# Fitting a helical minibinder around a sigma factor's tryptophan

A tryptophan sits in the middle of this site, its broad indole ring surrounded by leucines and alanines, with arginines farther out. The target is an ECF-subfamily RNA polymerase sigma-70 factor from Lentzea.

Target sequence: MEEFSVVYRECYPRVLAYAASHAGSRLAEDITSETFTIAWRKSGQMPSNALPWLLGIARNLVRAAHRQTTTYELTDFPADDDFAVIELRAALSSLSEADQEVLTLIAWHGLAAAEAAQVLGCTTATFFVRLHRARRRLQAALWTPKFDSARESWKTS

Starting design, a 65-residue minibinder with three helices: MSRPYEILKYWVENYKKLQKKVESGEASEDVKELVKIVAKMTNLAEKLIENGSDEDVERFLRKYR

Computed backbone of the complex, before any changes:
Amino acid sequence: MEEFSVVYRECYPRVLAYAASHAGSRLAEDITSETFTIAWRKSGQMPSNALPWLLGIARNLVRAAHRQTTTYELTDFPADDDFAVIELRAALSSLSEADQEVLTLIAWHGLAAAEAAQVLGCTTATFFVRLHRARRRLQAALWTPKFDSARESWKTS
Amino acid sequence: MSRPYEILKYWVENYKKLQKKVESGEASEDVKELVKIVAKMTNLAEKLIENGSDEDVERFLRKYR
Repeated sequence: MEEFSVVYRECYPRVLAYAASHAGSRLAEDITSETFTIAWRKSGQMPSNALPWLLGIARNLVRAAHRQTTTYELTDFPADDDFAVIELRAALSSLSEADQEVLTLIAWHGLAAAEAAQVLGCTTATFFVRLHRARRRLQAALWTPKFDSARESWKTS
Repeated sequence: MSRPYEILKYWVENYKKLQKKVESGEASEDVKELVKIVAKMTNLAEKLIENGSDEDVERFLRKYR
């Protein structure tokens, strides 16, 4: 009981940040609440390092939420973005959800590689291979010149 | 501070911890390159924490849907 309350307080913001980055801010609190409801029911299985276990639960809920999604609206540019940020967001969005997840677990969720591997259900060695590939794909998406309608829209013809 | 600002602040704090590990030589080459790649996006997140409207912050977070 008391150890669950400590885990809740310490891990809540990290679970919330994960849910927001992968399912959007609109669903983030619902996914976080359900994560801790499931964790409370399974608290006899809670490991001493609870965060990767909690994020594994949250990940399952995020994946279930994505299976229910029927339409995306890409309305996500703040008014003051420069082109470098716009291009990075486009490059990230062009990667598979799996590649995006590998990159963001390291960049913004504060996980060590072993912890991220646990969230993803793979070995640490496999995680490093996936990280390498995801990072290369991100750089390729940023580096490669593209002929798309968005970039063609500033032609003066 | 609203909940979307707390999420964004947490991302920036985690990124800065990772950046320090890179600077100290405690990070792999892939991590070093990733930190460079996402730096400008994280700088935008910092500006939104300081000066962004609730709407801008929520829009920034929603991009992953």

All structures and binding changes here are computed predictions, not laboratory measurements. That tryptophan is target W108. Each trial alters the parent sequence, meaning the best design so far, and every substitution is in the binder.

## The start of helix 1

Trial 1 makes R3L, replacing an arginine that rests against target L16 and forms a salt bridge with target E29. The substitution is predicted to be advantageous and is kept. L3 still meets L16, while the salt bridge disappears and binder I7 loses its own L16 contact. A compact nonpolar side chain may suit this patch better than a flexible, charged one.

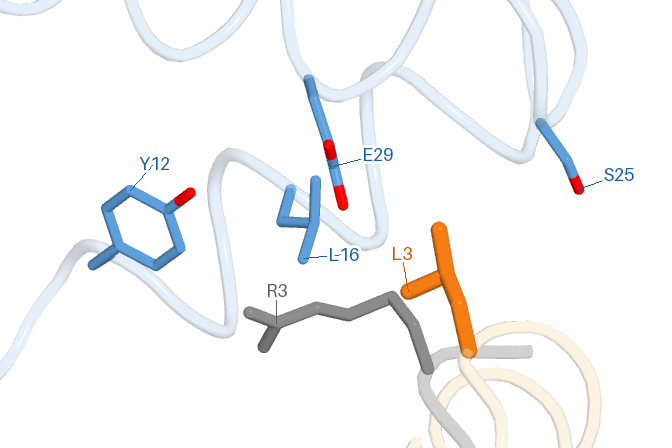
R3L beside target L16, S25 and E29, with the old side chain gray, the new one orange and target residues blue. Only one of the repeated predictions is pictured each time, with dashes for its possible hydrogen bonds; the discussion ignores those that don't recur across predictions.

## Helix 2 and the C-terminal end

Trial 2 combines D30P and F60Y. Binder D30 touches target L131, hydrogen-bonds to H132 and pairs with R135, while binder F60 lies against target F77. The predicted effect is strongly negative, so neither is kept. No reliable bound structure emerges. Losing the aspartate's polar interactions is a plausible cause, but the added tyrosine hydroxyl could also contribute.

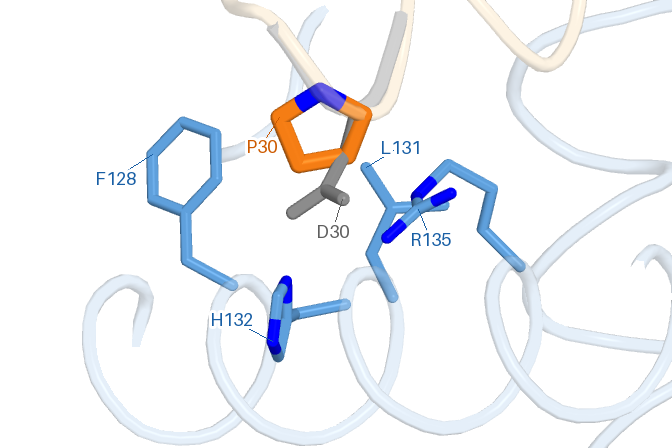
D30P with target L131, H132 and R135.

Trial 3 makes L3A, D30W and R59M, at positions touching target L16, the H132/R135 patch and T75, respectively. This set is predicted to be severely damaging and is discarded. Again the binder cannot be placed with confidence. Tryptophan cannot supply the aspartate's charge and alanine offers less surface than leucine, though neither explanation is tested alone.

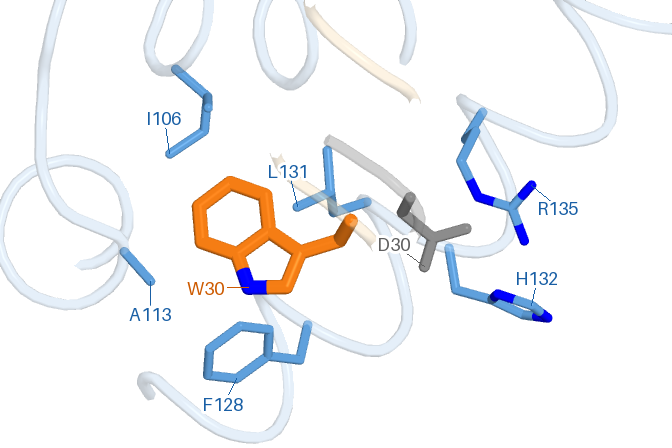
D30W among target F128, L131, H132 and R135.

Trial 4 brings L34M, K47R and Y64L. Binder L34 nestles against target L103, I106 and A107, binder K47 has no consistent partner, and binder Y64 meets target R89. A large negative effect is predicted, and the parent sequence stands. M34 keeps L103 but trades I106 and A107 for target R135 and L138, while L64 shifts to W108. Either the altered fit at 34 or the lost ring at 64 could be responsible.

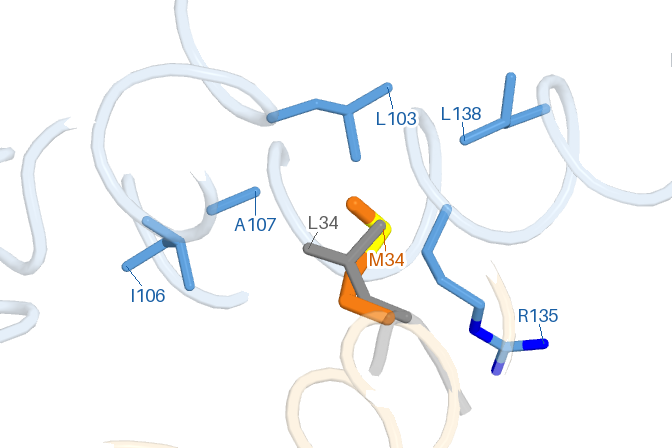
L34M with target L103, I106, A107, R135 and L138.

Trial 5 makes M41L, L61V and Y64F. Binder M41 contacts target L88, R89 and W108, binder L61 has no stable contact, and binder Y64 leans on R89. The predicted effect is positive, and all three carry forward. F64 now reaches target V85, L88, R89, L92 and W108, adding a backbone hydrogen bond to W108. L41 retains L88 and W108, and V61 still lacks a partner. Removing the hydroxyl probably lets the ring settle into this nonpolar pocket, but the gain belongs to the group.

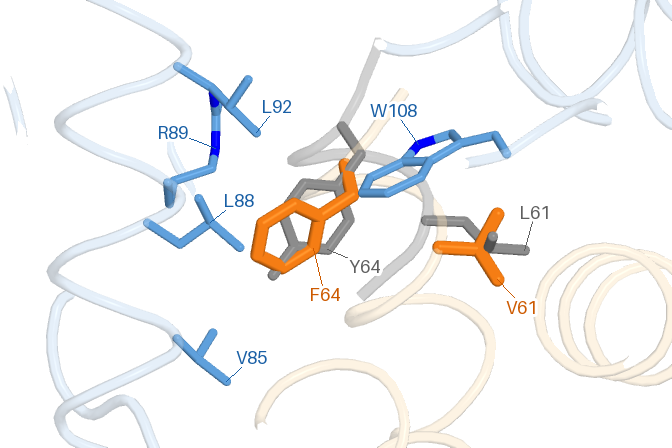
Y64F and L61V with target V85, L88, R89, L92 and W108.

Trial 6 tries D30E, L44A and R62M. D30 holds the target's H132/R135 patch, binder L44 grazes target D82 and V85, and binder R62 pairs with target D76. The combination is predicted to be damaging and is dropped. E30 preserves the hydrogen bond and salt bridge, and A44 meets V85, but M62 only brushes target T75. The lost D76 pairing or the strain of fitting a longer acid might account for the result.

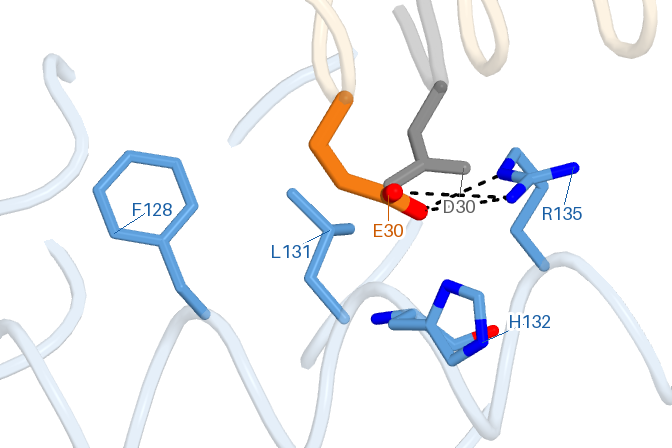
D30E facing target L131, H132 and R135.

## The faces of helices 1 and 3

Trial 7 introduces I7V, Y15F and V38M. Binder I7 touches target A20, binder Y15 just reaches target A107, and binder V38 contacts W108. Together they are predicted to be advantageous and enter the parent sequence. V7 meets both A20 and target S21, F15 lies against A107 with a hydrogen bond between their backbones, and M38 spans A107 and W108. Fuller nonpolar coverage around the tryptophan is a likely reason, although no substitution is isolated.

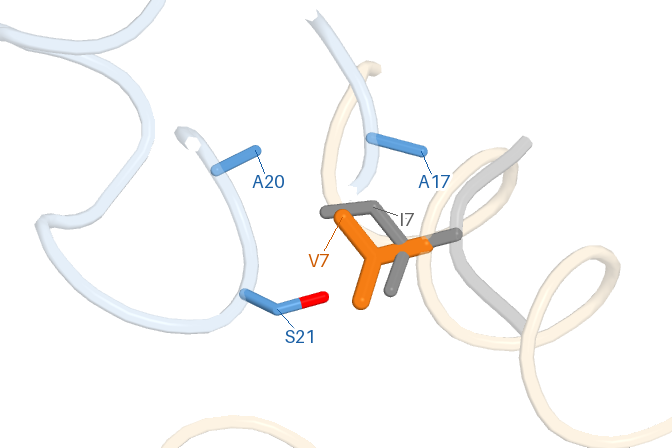
I7V next to target A17, A20 and S21.

Trial 8 is R59A alone, removing an arginine that skims target F77 and A79. It is predicted to be tolerated, with essentially no change, and is not adopted. A59 makes a glancing contact with target D76, and binder R65 loses a hydrogen bond to the backbone of target S21. The long side chain at 59 seems to contribute little.

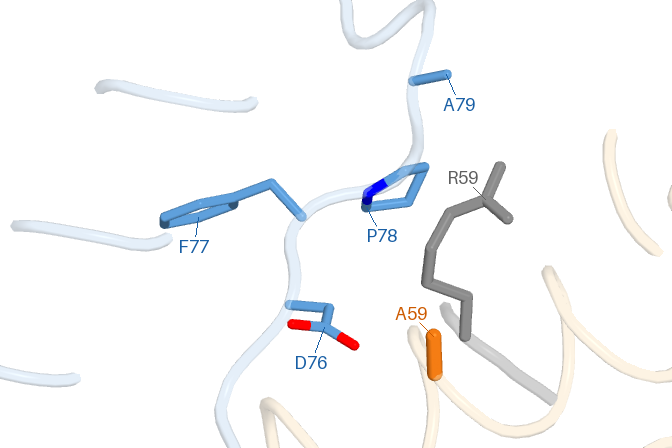
R59A near target D76, F77, P78 and A79.

Trial 9 makes P4E, where the proline only brushes target S25. The predicted effect is neutral, so P4 stays. E4 has the same faint contact, which suggests a position too peripheral for the new charge to matter.

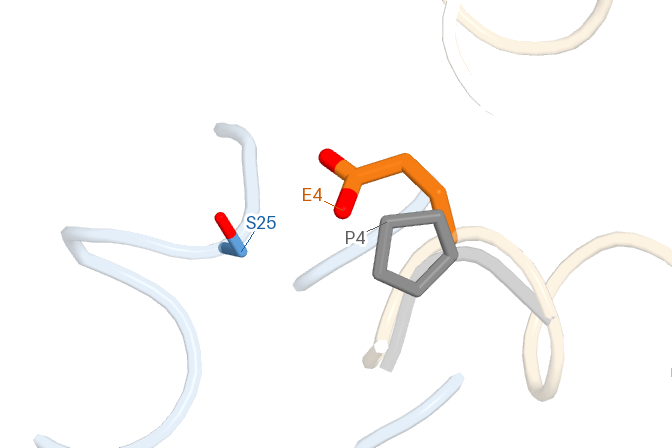
P4E beside target S25.

Trial 10 pairs Y10Q with K63E. Binder Y10 lies against target R14, A17 and H109, hydrogen-bonding to the histidine. Binder K63 forms a salt bridge with target D81 but also presses against the like-charged target R89. A positive effect is predicted, and both are kept. Q10 hydrogen-bonds to the backbone of target P13, and E63 pairs with R89. Binder L44 and D56 also gain contacts with target D80 and F77, respectively. Turning repulsion into attraction is an appealing explanation, though Q10 may share the credit.

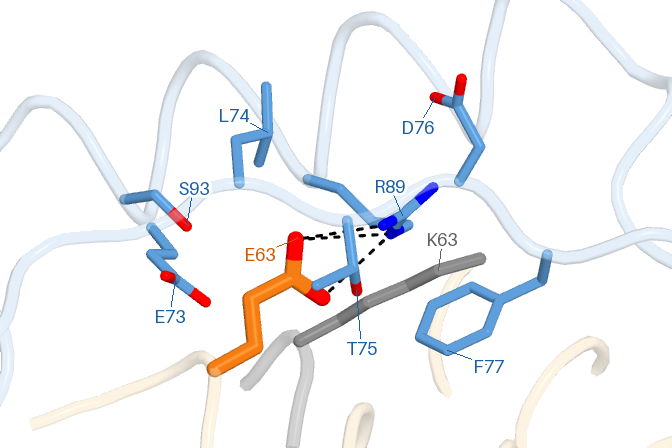
K63E with target R89, S93 and the loop from E73 to F77.

Trial 11 makes W11Q and F60V. Both original rings touch target W108, with W11 also meeting target S21 and F60 meeting target F77. The pair is predicted to be highly damaging and is rejected. Q11 still touches W108 and hydrogen-bonds to S21, whereas V60 keeps only F77. The newly gained contacts of binder L44 and D56 vanish too. Removing two large rings probably leaves the central tryptophan poorly enclosed.

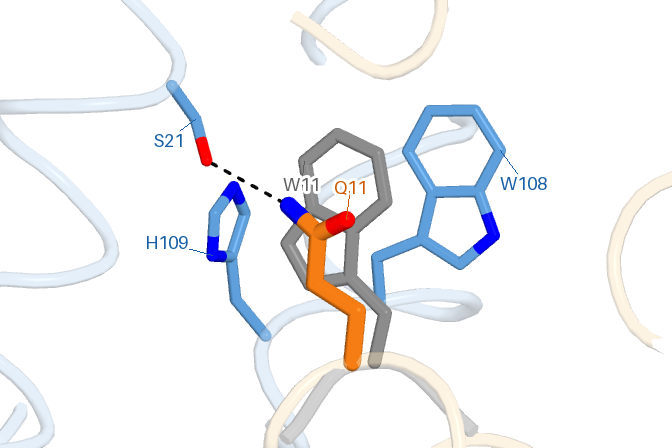
W11Q with target S21, W108 and H109.

Trial 12 repeats R59A, now in a parent sequence where the arginine lies along target T75 and F77. Once more it is predicted to be tolerated without a gain, and R59 remains. Alanine still reaches T75, so the arginine's contact with F77 appears dispensable.

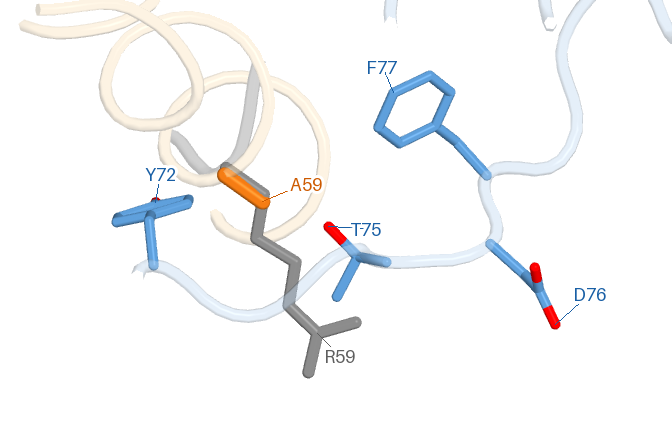
R59A alongside target Y72, T75, D76 and F77.

## Around W108 and its neighbouring helices

Trial 13 combines W11I and I37L. W11 bridges target S21 and W108, and binder I37 sits against target L138 and Q139. The predicted effect is sharply negative, leaving the parent sequence unchanged. I11 keeps W108 but loses S21, and binder Q10 loses its hydrogen bond to target P13. L37 retains both partners and adds target R135. Isoleucine may be too small to replace the indole, while the contacts reveal no obvious fault at 37.

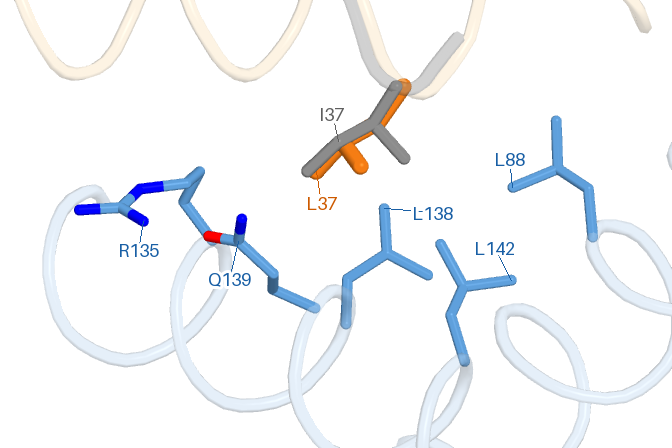
I37L among target L88, R135, L138, Q139 and L142.

Trial 14 puts W11I with K47R and D56E. W11 has the same partners, K47 has no lasting contact, and D56 touches target F77. These substitutions are predicted to be damaging and are not retained. I11 again misses target S21, Q10 again loses its bond, and neither R47 nor E56 engages the target consistently. Binder F60 also leaves F77. The recurring pattern casts suspicion on W11I, and the larger drop in trial 13 hints that I37L carries its own cost.

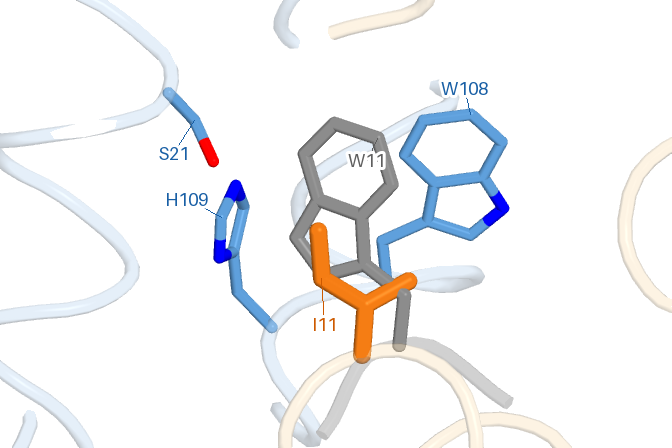
W11I beside target S21, W108 and H109.

Trial 15 makes D30F, M38F and L41T. The original residues contact, in turn, the target's H132/R135 patch, its A107 and W108, and its L88, R89 and W108. The predicted effect is heavily negative, and none survives. F30 touches R135 without the former polar bonds, and T41 keeps only L88. F38 adds target L88 and L92, but any benefit is apparently outweighed by losing the acid and placing a small polar residue on a nonpolar surface.

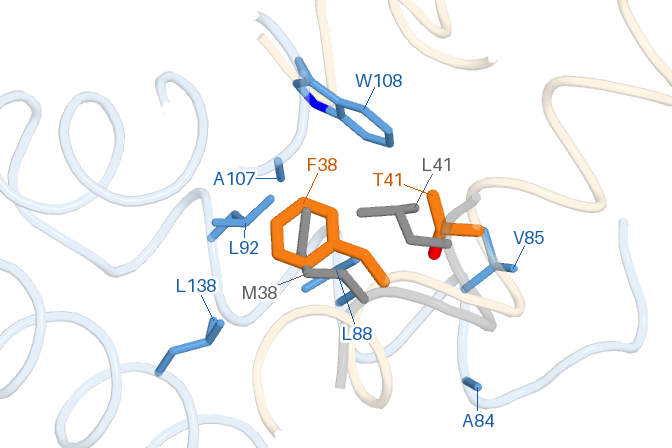
M38F and L41T with target L88, L92, A107 and W108.

Trial 16 tests L3V, L41F and D56P. L3 covers target L16, A20 and S25, while L41 meets target L88, R89 and W108, and D56 meets target F77. The set is predicted to be very damaging and is set aside. V3 touches only target S25 and E29, F41 loses R89, and P56 loses F77. Valine may be too short for the nonpolar patch, and proline may distort helix 3.

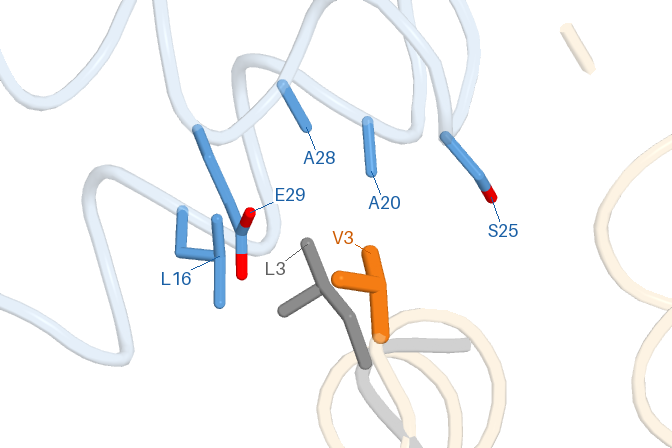
L3V near target L16, A20, S25 and E29.

Trial 17 makes W11H, F15L and M38I. All three original residues touch W108, with W11 also reaching target S21 and the other two reaching target A107. A negative effect is predicted, so the parent sequence holds. H11 still touches W108 and hydrogen-bonds to its backbone and to S21. However, L15 loses A107, and I38 merely grazes target L88 and A107. The new hydrogen bonds seemingly cannot make up for thinner nonpolar coverage.

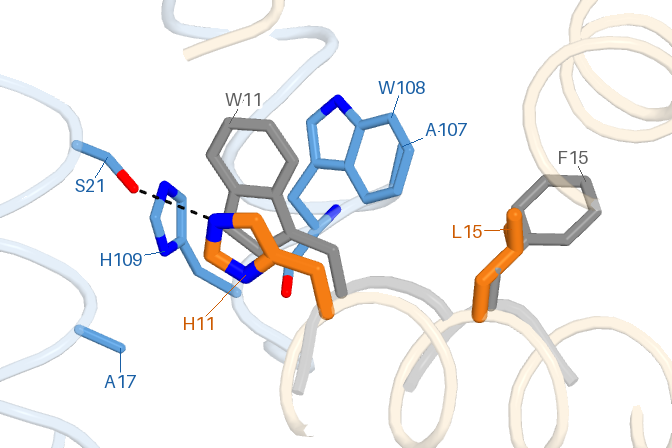
W11H and F15L with target S21, A107, W108 and H109.

## The interface as a whole

The best design comes from trial 10 and is predicted to bind far better than the start. It carries R3L, I7V, Y10Q, Y15F, V38M, M41L, L61V, K63E and Y64F.

Final sequence: MSLPYEVLKQWVENFKKLQKKVESGEASEDVKELVKIMAKLTNLAEKLIENGSDEDVERFVREFR

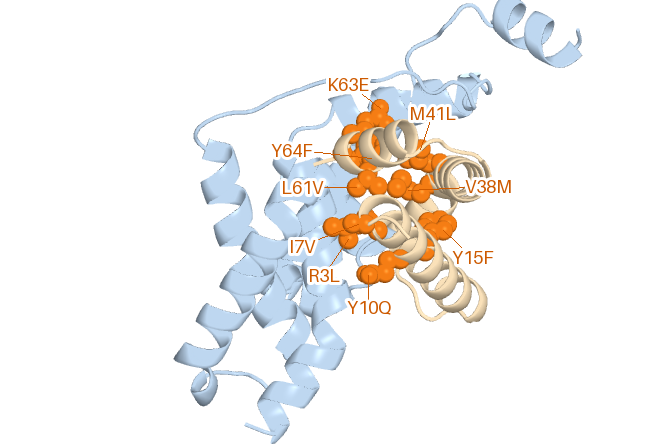
The whole final complex, with the target pale blue, the binder pale orange and side chains that differ from the start as orange spheres.

The predictions favor a binder that encloses target W108 with aromatic rings at positions 11, 15, 60 and 64, supported by M38 and L41. Around this core, they favor aliphatic side chains of matching shape: binder L3 on target L16, binder L34 on target L103 and I106, and binder I37 on target L138. At the edges they favor acids facing arginines, with binder D30 at target H132 and R135, and binder E63 at target R89. Of these preferences, only leucine at 3 is tested alone, and the rest are inferred from grouped substitutions.

Binder positions 4 and 59 look permissive for the substitutions tried. The predictions argue against shrinking the rings around W108, replacing D30, making position 41 small and polar, or putting proline inside helix 3. Extra hydrogen bonds appear to be a poor trade when they cost nonpolar contact around the central tryptophan.